Engineer: How does an antibody grip a helical surface where lysines and acidic side chains sit beside nonpolar ones? That is the problem this site poses on the DUF721 domain-containing protein from Bacteroidales bacterium.

The target sequence: MSRHNIKSLGDAINEFIHEHKLEEKIYEVKIIDEWKKIMGHNVSILTQSITLKNGKLTITLKSSVLRNELQMSKQRVITIINSYLGQSVVKDIIFK

The starting antibody Fv: VH: EVKLEESGGGLVQPGGSMKLSCAASGFDLSIFIFDWVRQSPEKGLEWVAEIDRPFIGAAIHYAESVKGRFTVSRDDSKSSVYLQMNSLRAEDTGIYYCSGNGFKYWGQGTLVTVSA VL: QVVLTQSPGIMSASPGEKVTITCSASSSVSYIYWFQQKPGTSPKLWIYSTSNLASGVPARFRGSGSGTSYSLTISRMEAEDAATYYCQQDDGSTWTFGGGTKLEIK

A model of the two together, with the target as the first chain:
Amino acid sequence: MSRHNIKSLGDAINEFIHEHKLEEKIYEVKIIDEWKKIMGHNVSILTQSITLKNGKLTITLKSSVLRNELQMSKQRVITIINSYLGQSVVKDIIFK
Amino acid sequence: EVKLEESGGGLVQPGGSMKLSCAASGFDLSIFIFDWVRQSPEKGLEWVAEIDRPFIGAAIHYAESVKGRFTVSRDDSKSSVYLQMNSLRAEDTGIYYCSGNGFKYWGQGTLVTVSA
Amino acid sequence: QVVLTQSPGIMSASPGEKVTITCSASSSVSYIYWFQQKPGTSPKLWIYSTSNLASGVPARFRGSGSGTSYSLTISRMEAEDAATYYCQQDDGSTWTFGGGTKLEIK
């Protein structure tokens, strides 16, 4: 049996991880660039930073009142973002 | 499938009033920002008003040309957005579109004609 | 308040020609969006955040620019590209559209 036609399981796993990390970075940039259209003007001006890692979106906010409001509606915020993206990219959100 | 359908347009005299409705279906509309955009041959597309979601404050913004005359509102339980237009002027004539989710979804528009 | 000026207002192009439509802002802006509209239909989001094609937009389209000068380019005109194109930008708590460019096929 020739070995040159068999991709190792380790190679297949590494290719998947690399492709997933590239796709996730693309969606992170899209969320940042489209943030006002996604969450509206008032949320956008109160947002300090946004990062996406392993399906977890970290949103740093300037207002504790807004942070508490969005925290109480976390699942709705997840739905808003994923609906805008057309993909189930965000699995969870951390508000800081 | 998200669908938006405007209604309530027609002929009205200057100084008159009219209320437009935008009926929405196919998604939970409590998660959408809604905008009204109008179109005329002279000015092309012109943004009119925006209303955000109730759970994050329902912020409302208007174009300067319509402030004090137009009122946007939403009733998520009826899956509807409204534009109350008062003190109408000839320059308000145009096709009025309802647009949702950051201008990703558009209705077919409703014609408003303001003419003496 | 930012004013968007599109140029030209009307133009024609033959199939296969390169087309460039410009959008000039009266002051510096961060992003420009483009919408395509065909007669009798609603506008469609075409290019978002200056340079990203919306879903389903042919790869022959390109958005570019920064500061006050932005453009939409079609590398090779096709008959289906005949439409009116509008630029849009974020103007603080409001939105602004350009006056439109009507692109016709020869």

Analyst: Every structure and binding effect here is computed, not measured. Numbering is sequential along each chain, and residues without a heavy-chain or light-chain label belong to the target.

Engineer: The first swap is heavy-chain arginine 53 to tyrosine, in CDR-H2. The arginine hydrogen-bonds to the backbone of Ile38 and Met39 and lies against Met39 and Ile80. Where does the variant land?

Analyst: Above the start in predicted binding, so it becomes the running best. Tyrosine keeps the Ile38 bond and both nonpolar contacts, and heavy-chain Ile33 now reaches Met39. A neutral ring that can still hydrogen-bond probably suits this greasy patch better than a charge.

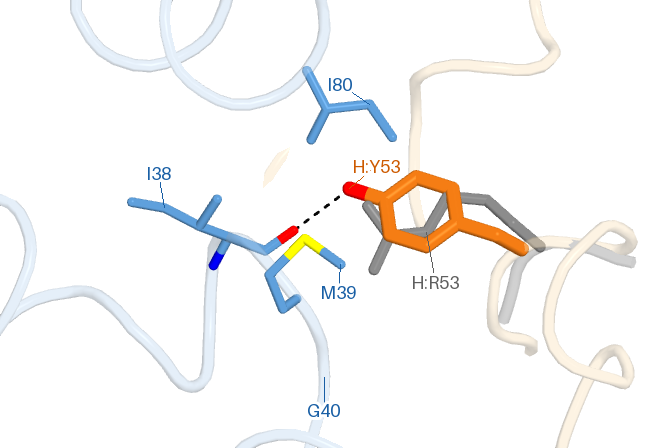
Heavy-chain arginine 53 to tyrosine near Ile38, Met39 and Ile80, with the old side chain gray, the new one orange and target residues blue. In every panel, a dashed line is a polar contact in that particular model; the text counts only contacts that most of the models share.

Engineer: Heavy-chain Asn101, in CDR-H3, only grazes Ser83 and Tyr84. Does asparagine 101 to leucine strengthen binding?

Analyst: No, predicted binding gets much weaker. Leucine does settle against Tyr84, so the contacts don't explain the loss. Perhaps this position needs a polar group.

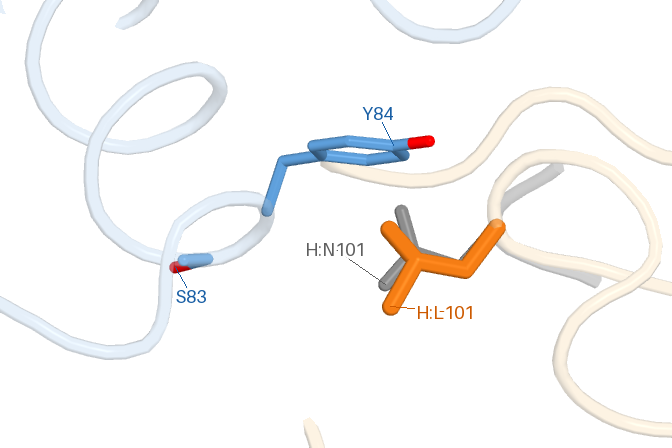
Heavy-chain asparagine 101 to leucine beside Ser83 and Tyr84.

Engineer: Next come heavy-chain serine 30 to tryptophan, isoleucine 33 to glutamate, phenylalanine 55 to serine and isoleucine 56 to serine. Heavy-chain Ser30 skims Arg76, Ile33 meets Met39, Phe55 covers Leu70, Ser73, Arg76, Val77 and Ile80, and Ile56 brushes Met39, Val43, Glu69 and Leu70. What is the expected outcome?

Analyst: Probably greatly diminished binding, with no reliable pose. Removing three nonpolar side chains from a greasy surface is a plausible cause, but no single swap can be blamed.

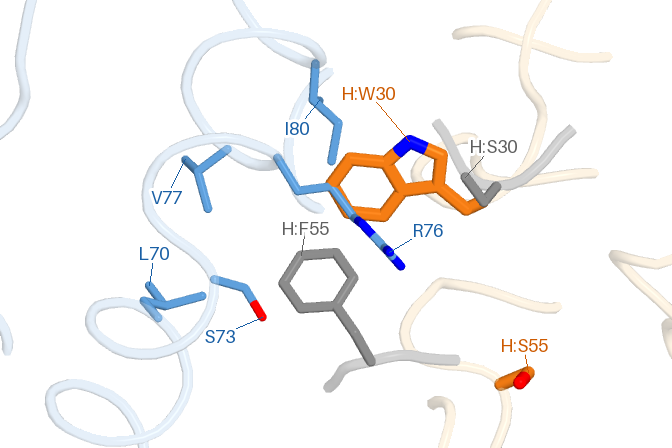
Heavy-chain phenylalanine 55 to serine and serine 30 to tryptophan, laid onto the earlier pose near Leu70, Arg76 and Ile80.

Engineer: Heavy-chain Asp52 sits just within reach of Gly40 and His41. Is aspartate 52 to tyrosine bad news?

Analyst: Yes, very bad news in the prediction, which finds no convincing arrangement of the complex. There may be no room for a ring beside this turn of the target.

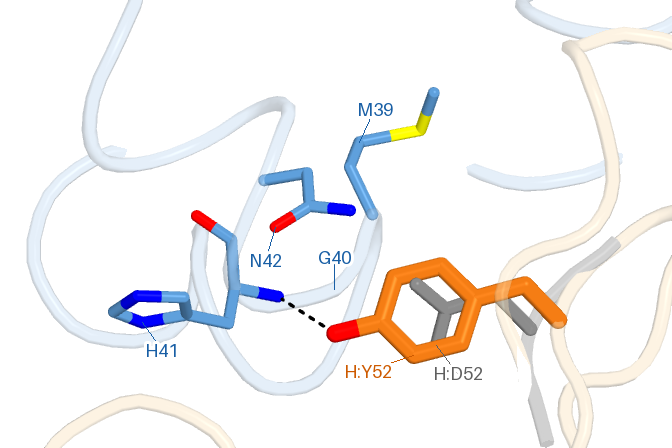
Heavy-chain aspartate 52 to tyrosine near Gly40 and His41.

Engineer: Take heavy-chain serine 30 to glutamate, isoleucine 31 to tyrosine, tyrosine 53 to tryptophan and phenylalanine 55 to leucine. Heavy-chain Ser30 is at the edge of Arg76, Ile31 rests on Thr79 and Ile80, and Tyr53 and Phe55 span the patch around Met39 and Ile80. Does binding rise?

Analyst: No, it is predicted to fall sharply, and the pose is uncertain. Reshaping both aromatic residues may spoil the fit, though the other swaps could contribute.

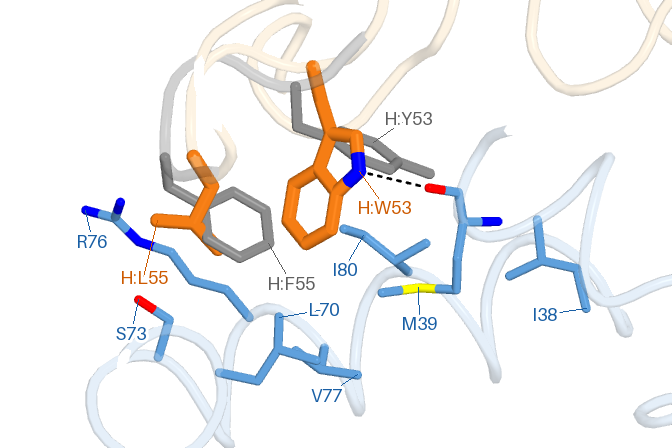
Heavy-chain phenylalanine 55 to leucine and tyrosine 53 to tryptophan near Met39, Arg76 and Ile80.

Engineer: Now heavy-chain serine 30 to alanine, isoleucine 31 to tyrosine and isoleucine 33 to leucine, with light-chain serine 93 to alanine. In order, the old residues graze Arg76, touch Thr79 and Ile80, touch Met39, and touch His41. Does the variant hold on as well?

Analyst: No, it is expected to hold on less well. Heavy-chain Tyr31 adds Arg76 and heavy-chain Leu33 adds Gly40, but both alanines make little contact. Hydrogen bonds appear at His41 and Asn42, while light-chain Gly92 loses its bond to Lys36. The gains may not repay the losses.

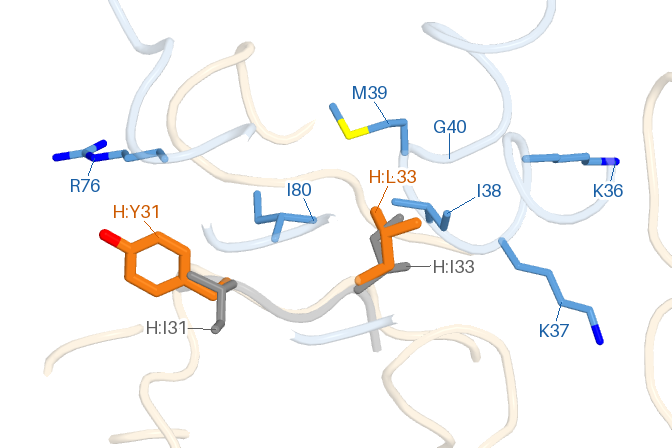
Heavy-chain isoleucine 31 to tyrosine and isoleucine 33 to leucine near Met39, Gly40, Arg76 and Ile80.

Engineer: Heavy-chain Ile56 is loosely placed by Met39, Val43, Glu69 and Leu70. Where does isoleucine 56 to leucine land relative to the running best?

Analyst: On par in the prediction, so it isn't kept. Leucine leans on Glu69, but exchanging similar side chains here seems to matter little.

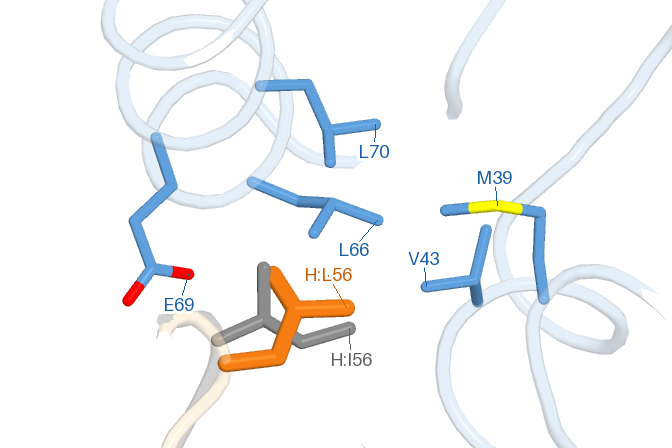
Heavy-chain isoleucine 56 to leucine near Val43, Glu69 and Leu70.

Engineer: Heavy-chain Phe55 lies across Leu70, Ser73, Arg76, Val77 and Ile80. Does phenylalanine 55 to glutamine strengthen binding?

Analyst: No, modelled binding gets far weaker, and no dependable pose emerges. This lone swap shows that the position matters. A flexible polar amide probably cannot replace a broad ring against the helix.

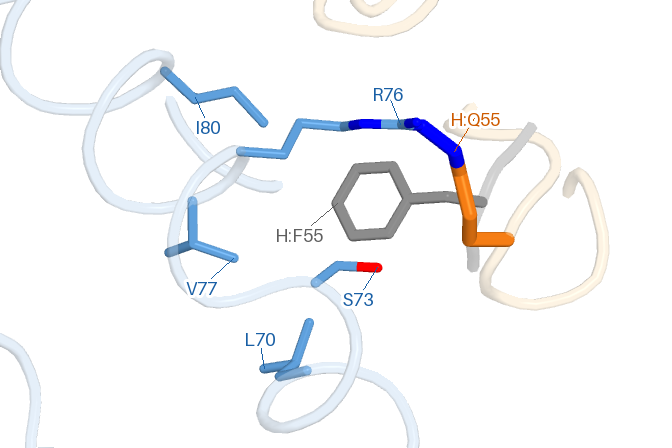
Heavy-chain phenylalanine 55 to glutamine facing Leu70, Ser73, Arg76, Val77 and Ile80.

Engineer: This round combines heavy-chain tyrosine 53 to phenylalanine and glycine 102 to leucine with light-chain tyrosine 48 to proline and tryptophan 95 to leucine. Heavy-chain Tyr53 bonds to Ile38, and heavy-chain Gly102 skirts Lys37 and Tyr84. Light-chain Tyr48 bonds to Lys30, and light-chain Trp95 lies along Lys36 and Lys37. What is the expected outcome?

Analyst: Probably much diminished binding, without a trustworthy pose. Two hydrogen-bonding hydroxyls disappear and proline may distort the framework, but these effects can't be separated.

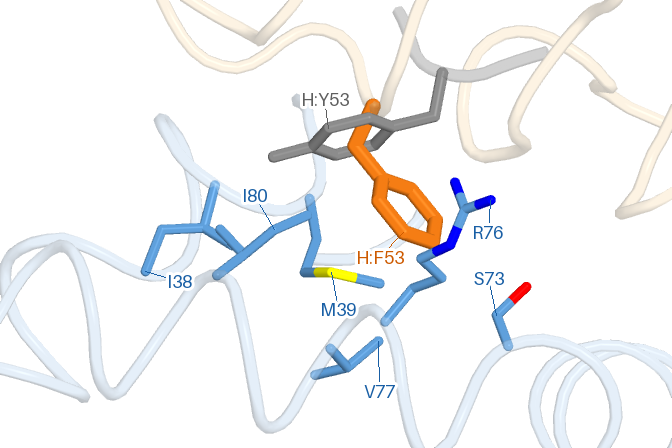
Heavy-chain tyrosine 53 to phenylalanine near Ile38, Met39 and Ile80.

Engineer: Light-chain Asp90, in CDR-L3, forms a salt bridge with Lys36 in the starting design but hardly reaches it in the running best. Is aspartate 90 to serine bad news?

Analyst: No, it's predicted to be good news, and serine is carried forward. Its backbone hydrogen-bonds to Lys36. A poorly paired carboxylate is costly to strip of water, and a small neutral residue may let the loop sit more comfortably.

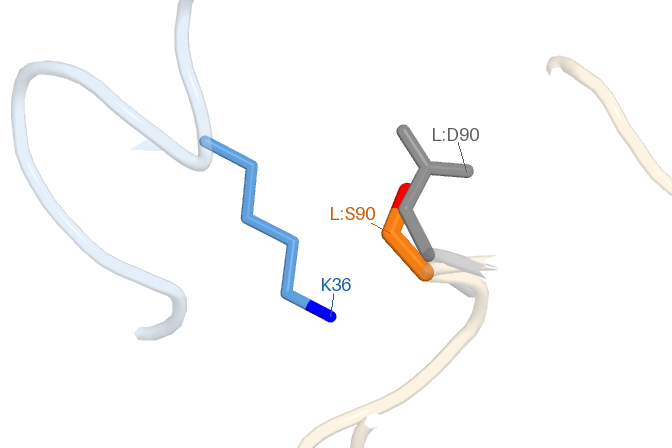
Light-chain aspartate 90 to serine beside Lys36.

Engineer: Consider heavy-chain isoleucine 31 to leucine and isoleucine 56 to leucine, with light-chain isoleucine 32 to methionine and serine 93 to proline. Heavy-chain Ile31 touches Thr79 and Ile80, while heavy-chain Ile56 brushes the Glu69 area. Light-chain Ile32 has no lasting target contact, and light-chain Ser93 meets His41. Does binding rise?

Analyst: Yes, computed binding rises, and all four are kept. Contacts change little: heavy-chain Leu56 meets Glu69, heavy-chain Ser30 gains a bond to Arg76, and light-chain Gln88 loses one to Lys37. Heavy-chain Leu56 made no clear difference alone. Proline may steady CDR-L3, but the credit stays with the group.

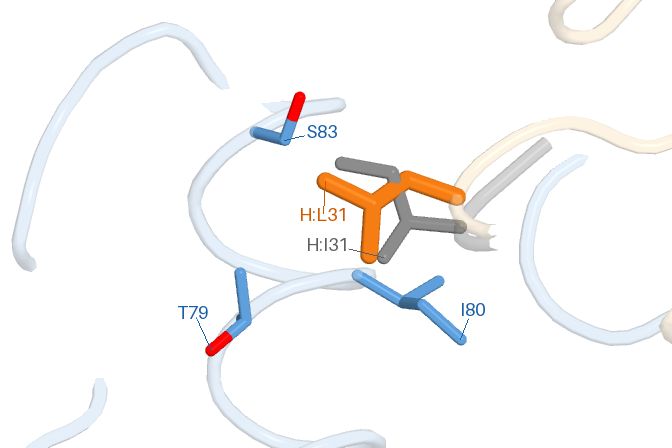
Heavy-chain isoleucine 31 to leucine near Thr79, Ile80 and Ser83.

Engineer: Heavy-chain Tyr53 still bonds to the Ile38 backbone and presses on Met39 and Ile80. With tyrosine 53 to asparagine, does the antibody hold on as well?

Analyst: No, it holds on less well in the model. Asparagine only grazes Ile80, although heavy-chain Phe32 gains contact with Ser83. It seems too short to cover the patch or reach the backbone.

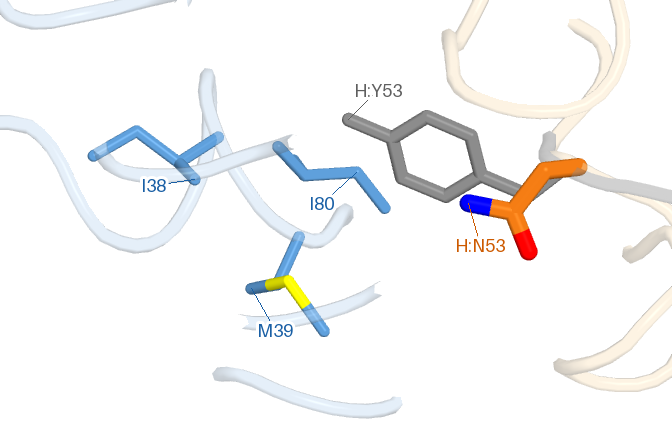
Heavy-chain tyrosine 53 to asparagine near Ile38, Met39 and Ile80.

Engineer: Light-chain Tyr33, in CDR-L1, hydrogen-bonds to Glu34 and rests against it and Lys37. Where does tyrosine 33 to lysine land?

Analyst: Far below the running best in predicted binding. Lysine forms a salt bridge with Glu34 but puts positive charge beside Lys37, and CDR-H3 loses hydrogen bonds to Lys37 and Tyr84. Repulsion and the missing ring probably outweigh the new pairing.

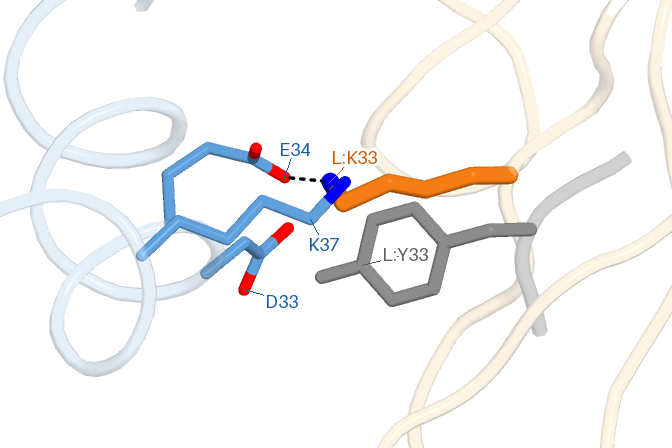
Light-chain tyrosine 33 to lysine near Asp33, Glu34 and Lys37.

Engineer: Next are heavy-chain phenylalanine 32 to tyrosine and asparagine 101 to lysine, with light-chain tyrosine 31 to leucine and tryptophan 95 to tyrosine. In order, the old residues skim Ser83, lean on Tyr84, bond to Asp33, and lie along Lys36 and Lys37. Do these swaps strengthen binding?

Analyst: Yes, they strengthen predicted binding and join the running best. Heavy-chain Tyr32 hydrogen-bonds to Ser83, and heavy-chain Lys101 bonds to that residue's backbone while staying against Tyr84. Light-chain Leu31 touches Asp33 without a bond, and light-chain Tyr95 retains only Lys36. The Ser83 bonds may outweigh these and other lost contacts, though no swap is isolated. Unlike the earlier leucine, heavy-chain Lys101 offers a polar tip.

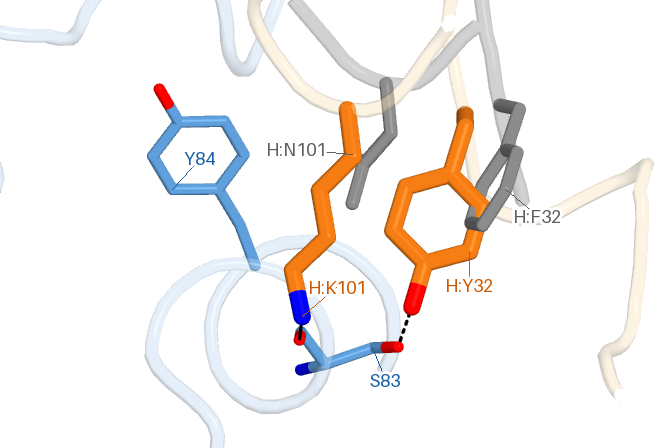
Heavy-chain asparagine 101 to lysine and phenylalanine 32 to tyrosine beside Ser83 and Tyr84.

Engineer: Take heavy-chain serine 30 to asparagine and glycine 102 to asparagine, with light-chain tyrosine 48 to phenylalanine and proline 93 to alanine. The heavy-chain serine is just touching Arg76, and the glycine Lys37 and Tyr84. The light-chain tyrosine meets Lys30, and the proline His41. What is the expected outcome?

Analyst: Probably severely diminished binding. Heavy-chain Asn102 bonds to Lys37, light-chain Phe48 shifts to Glu34, and light-chain Ala93 stays on His41. Heavy-chain Tyr32 loses Ser83, though heavy-chain Lys101 gains a bond there. Replacing glycine and proline may alter the loops, but the cause is unresolved.

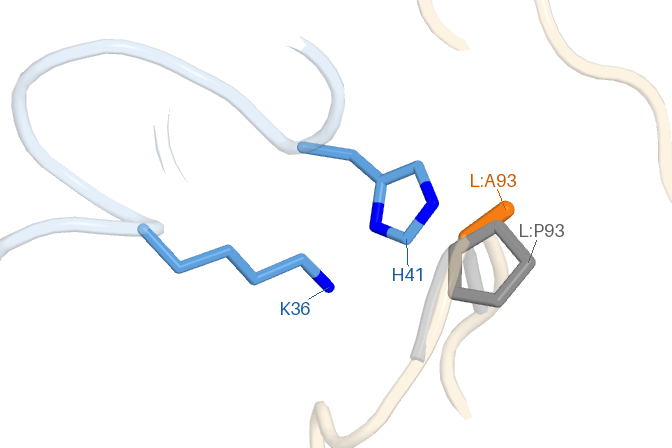
Light-chain proline 93 to alanine near Lys36 and His41.

Engineer: Which design comes out best overall?

Analyst: The one from round fourteen, which also carries the swaps from rounds one, ten and eleven. It is predicted to bind far better than the start, with a confidently modelled interface.

Its sequence: VH: EVKLEESGGGLVQPGGSMKLSCAASGFDLSLYIFDWVRQSPEKGLEWVAEIDYPFLGAAIHYAESVKGRFTVSRDDSKSSVYLQMNSLRAEDTGIYYCSGKGFKYWGQGTLVTVSA VL: QVVLTQSPGIMSASPGEKVTITCSASSSVSLMYWFQQKPGTSPKLWIYSTSNLASGVPARFRGSGSGTSYSLTISRMEAEDAATYYCQQSDGPTYTFGGGTKLEIK

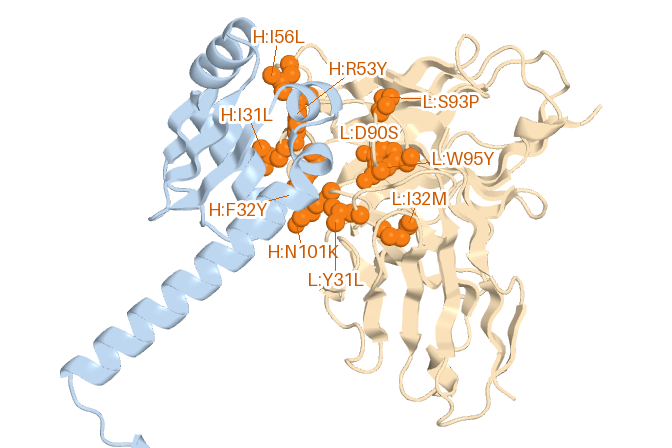
The final complex, with the target pale blue, the binder pale orange and side chains that differ from the start as orange spheres.

Engineer: So what does this target want from a binder?

Analyst: The predictions favor aromatic cover around Met39 and Ile80: tyrosine at heavy-chain 53, which also bonds to the Ile38 backbone, and phenylalanine at heavy-chain 55. At Ser83 and Tyr84, they favor hydrogen-bonding side chains such as heavy-chain Tyr32 and Lys101, although that evidence comes from a combined round. On the charged helix, they favor neutral partners: light-chain Tyr33 against Glu34 and Lys37, and light-chain Ser90 in a loop whose backbone engages Lys36.

They argue against asparagine at heavy-chain 53, glutamine at heavy-chain 55, a bulky ring at heavy-chain 52, leucine at heavy-chain 101, and a salt bridge that brings positive charge next to Lys37.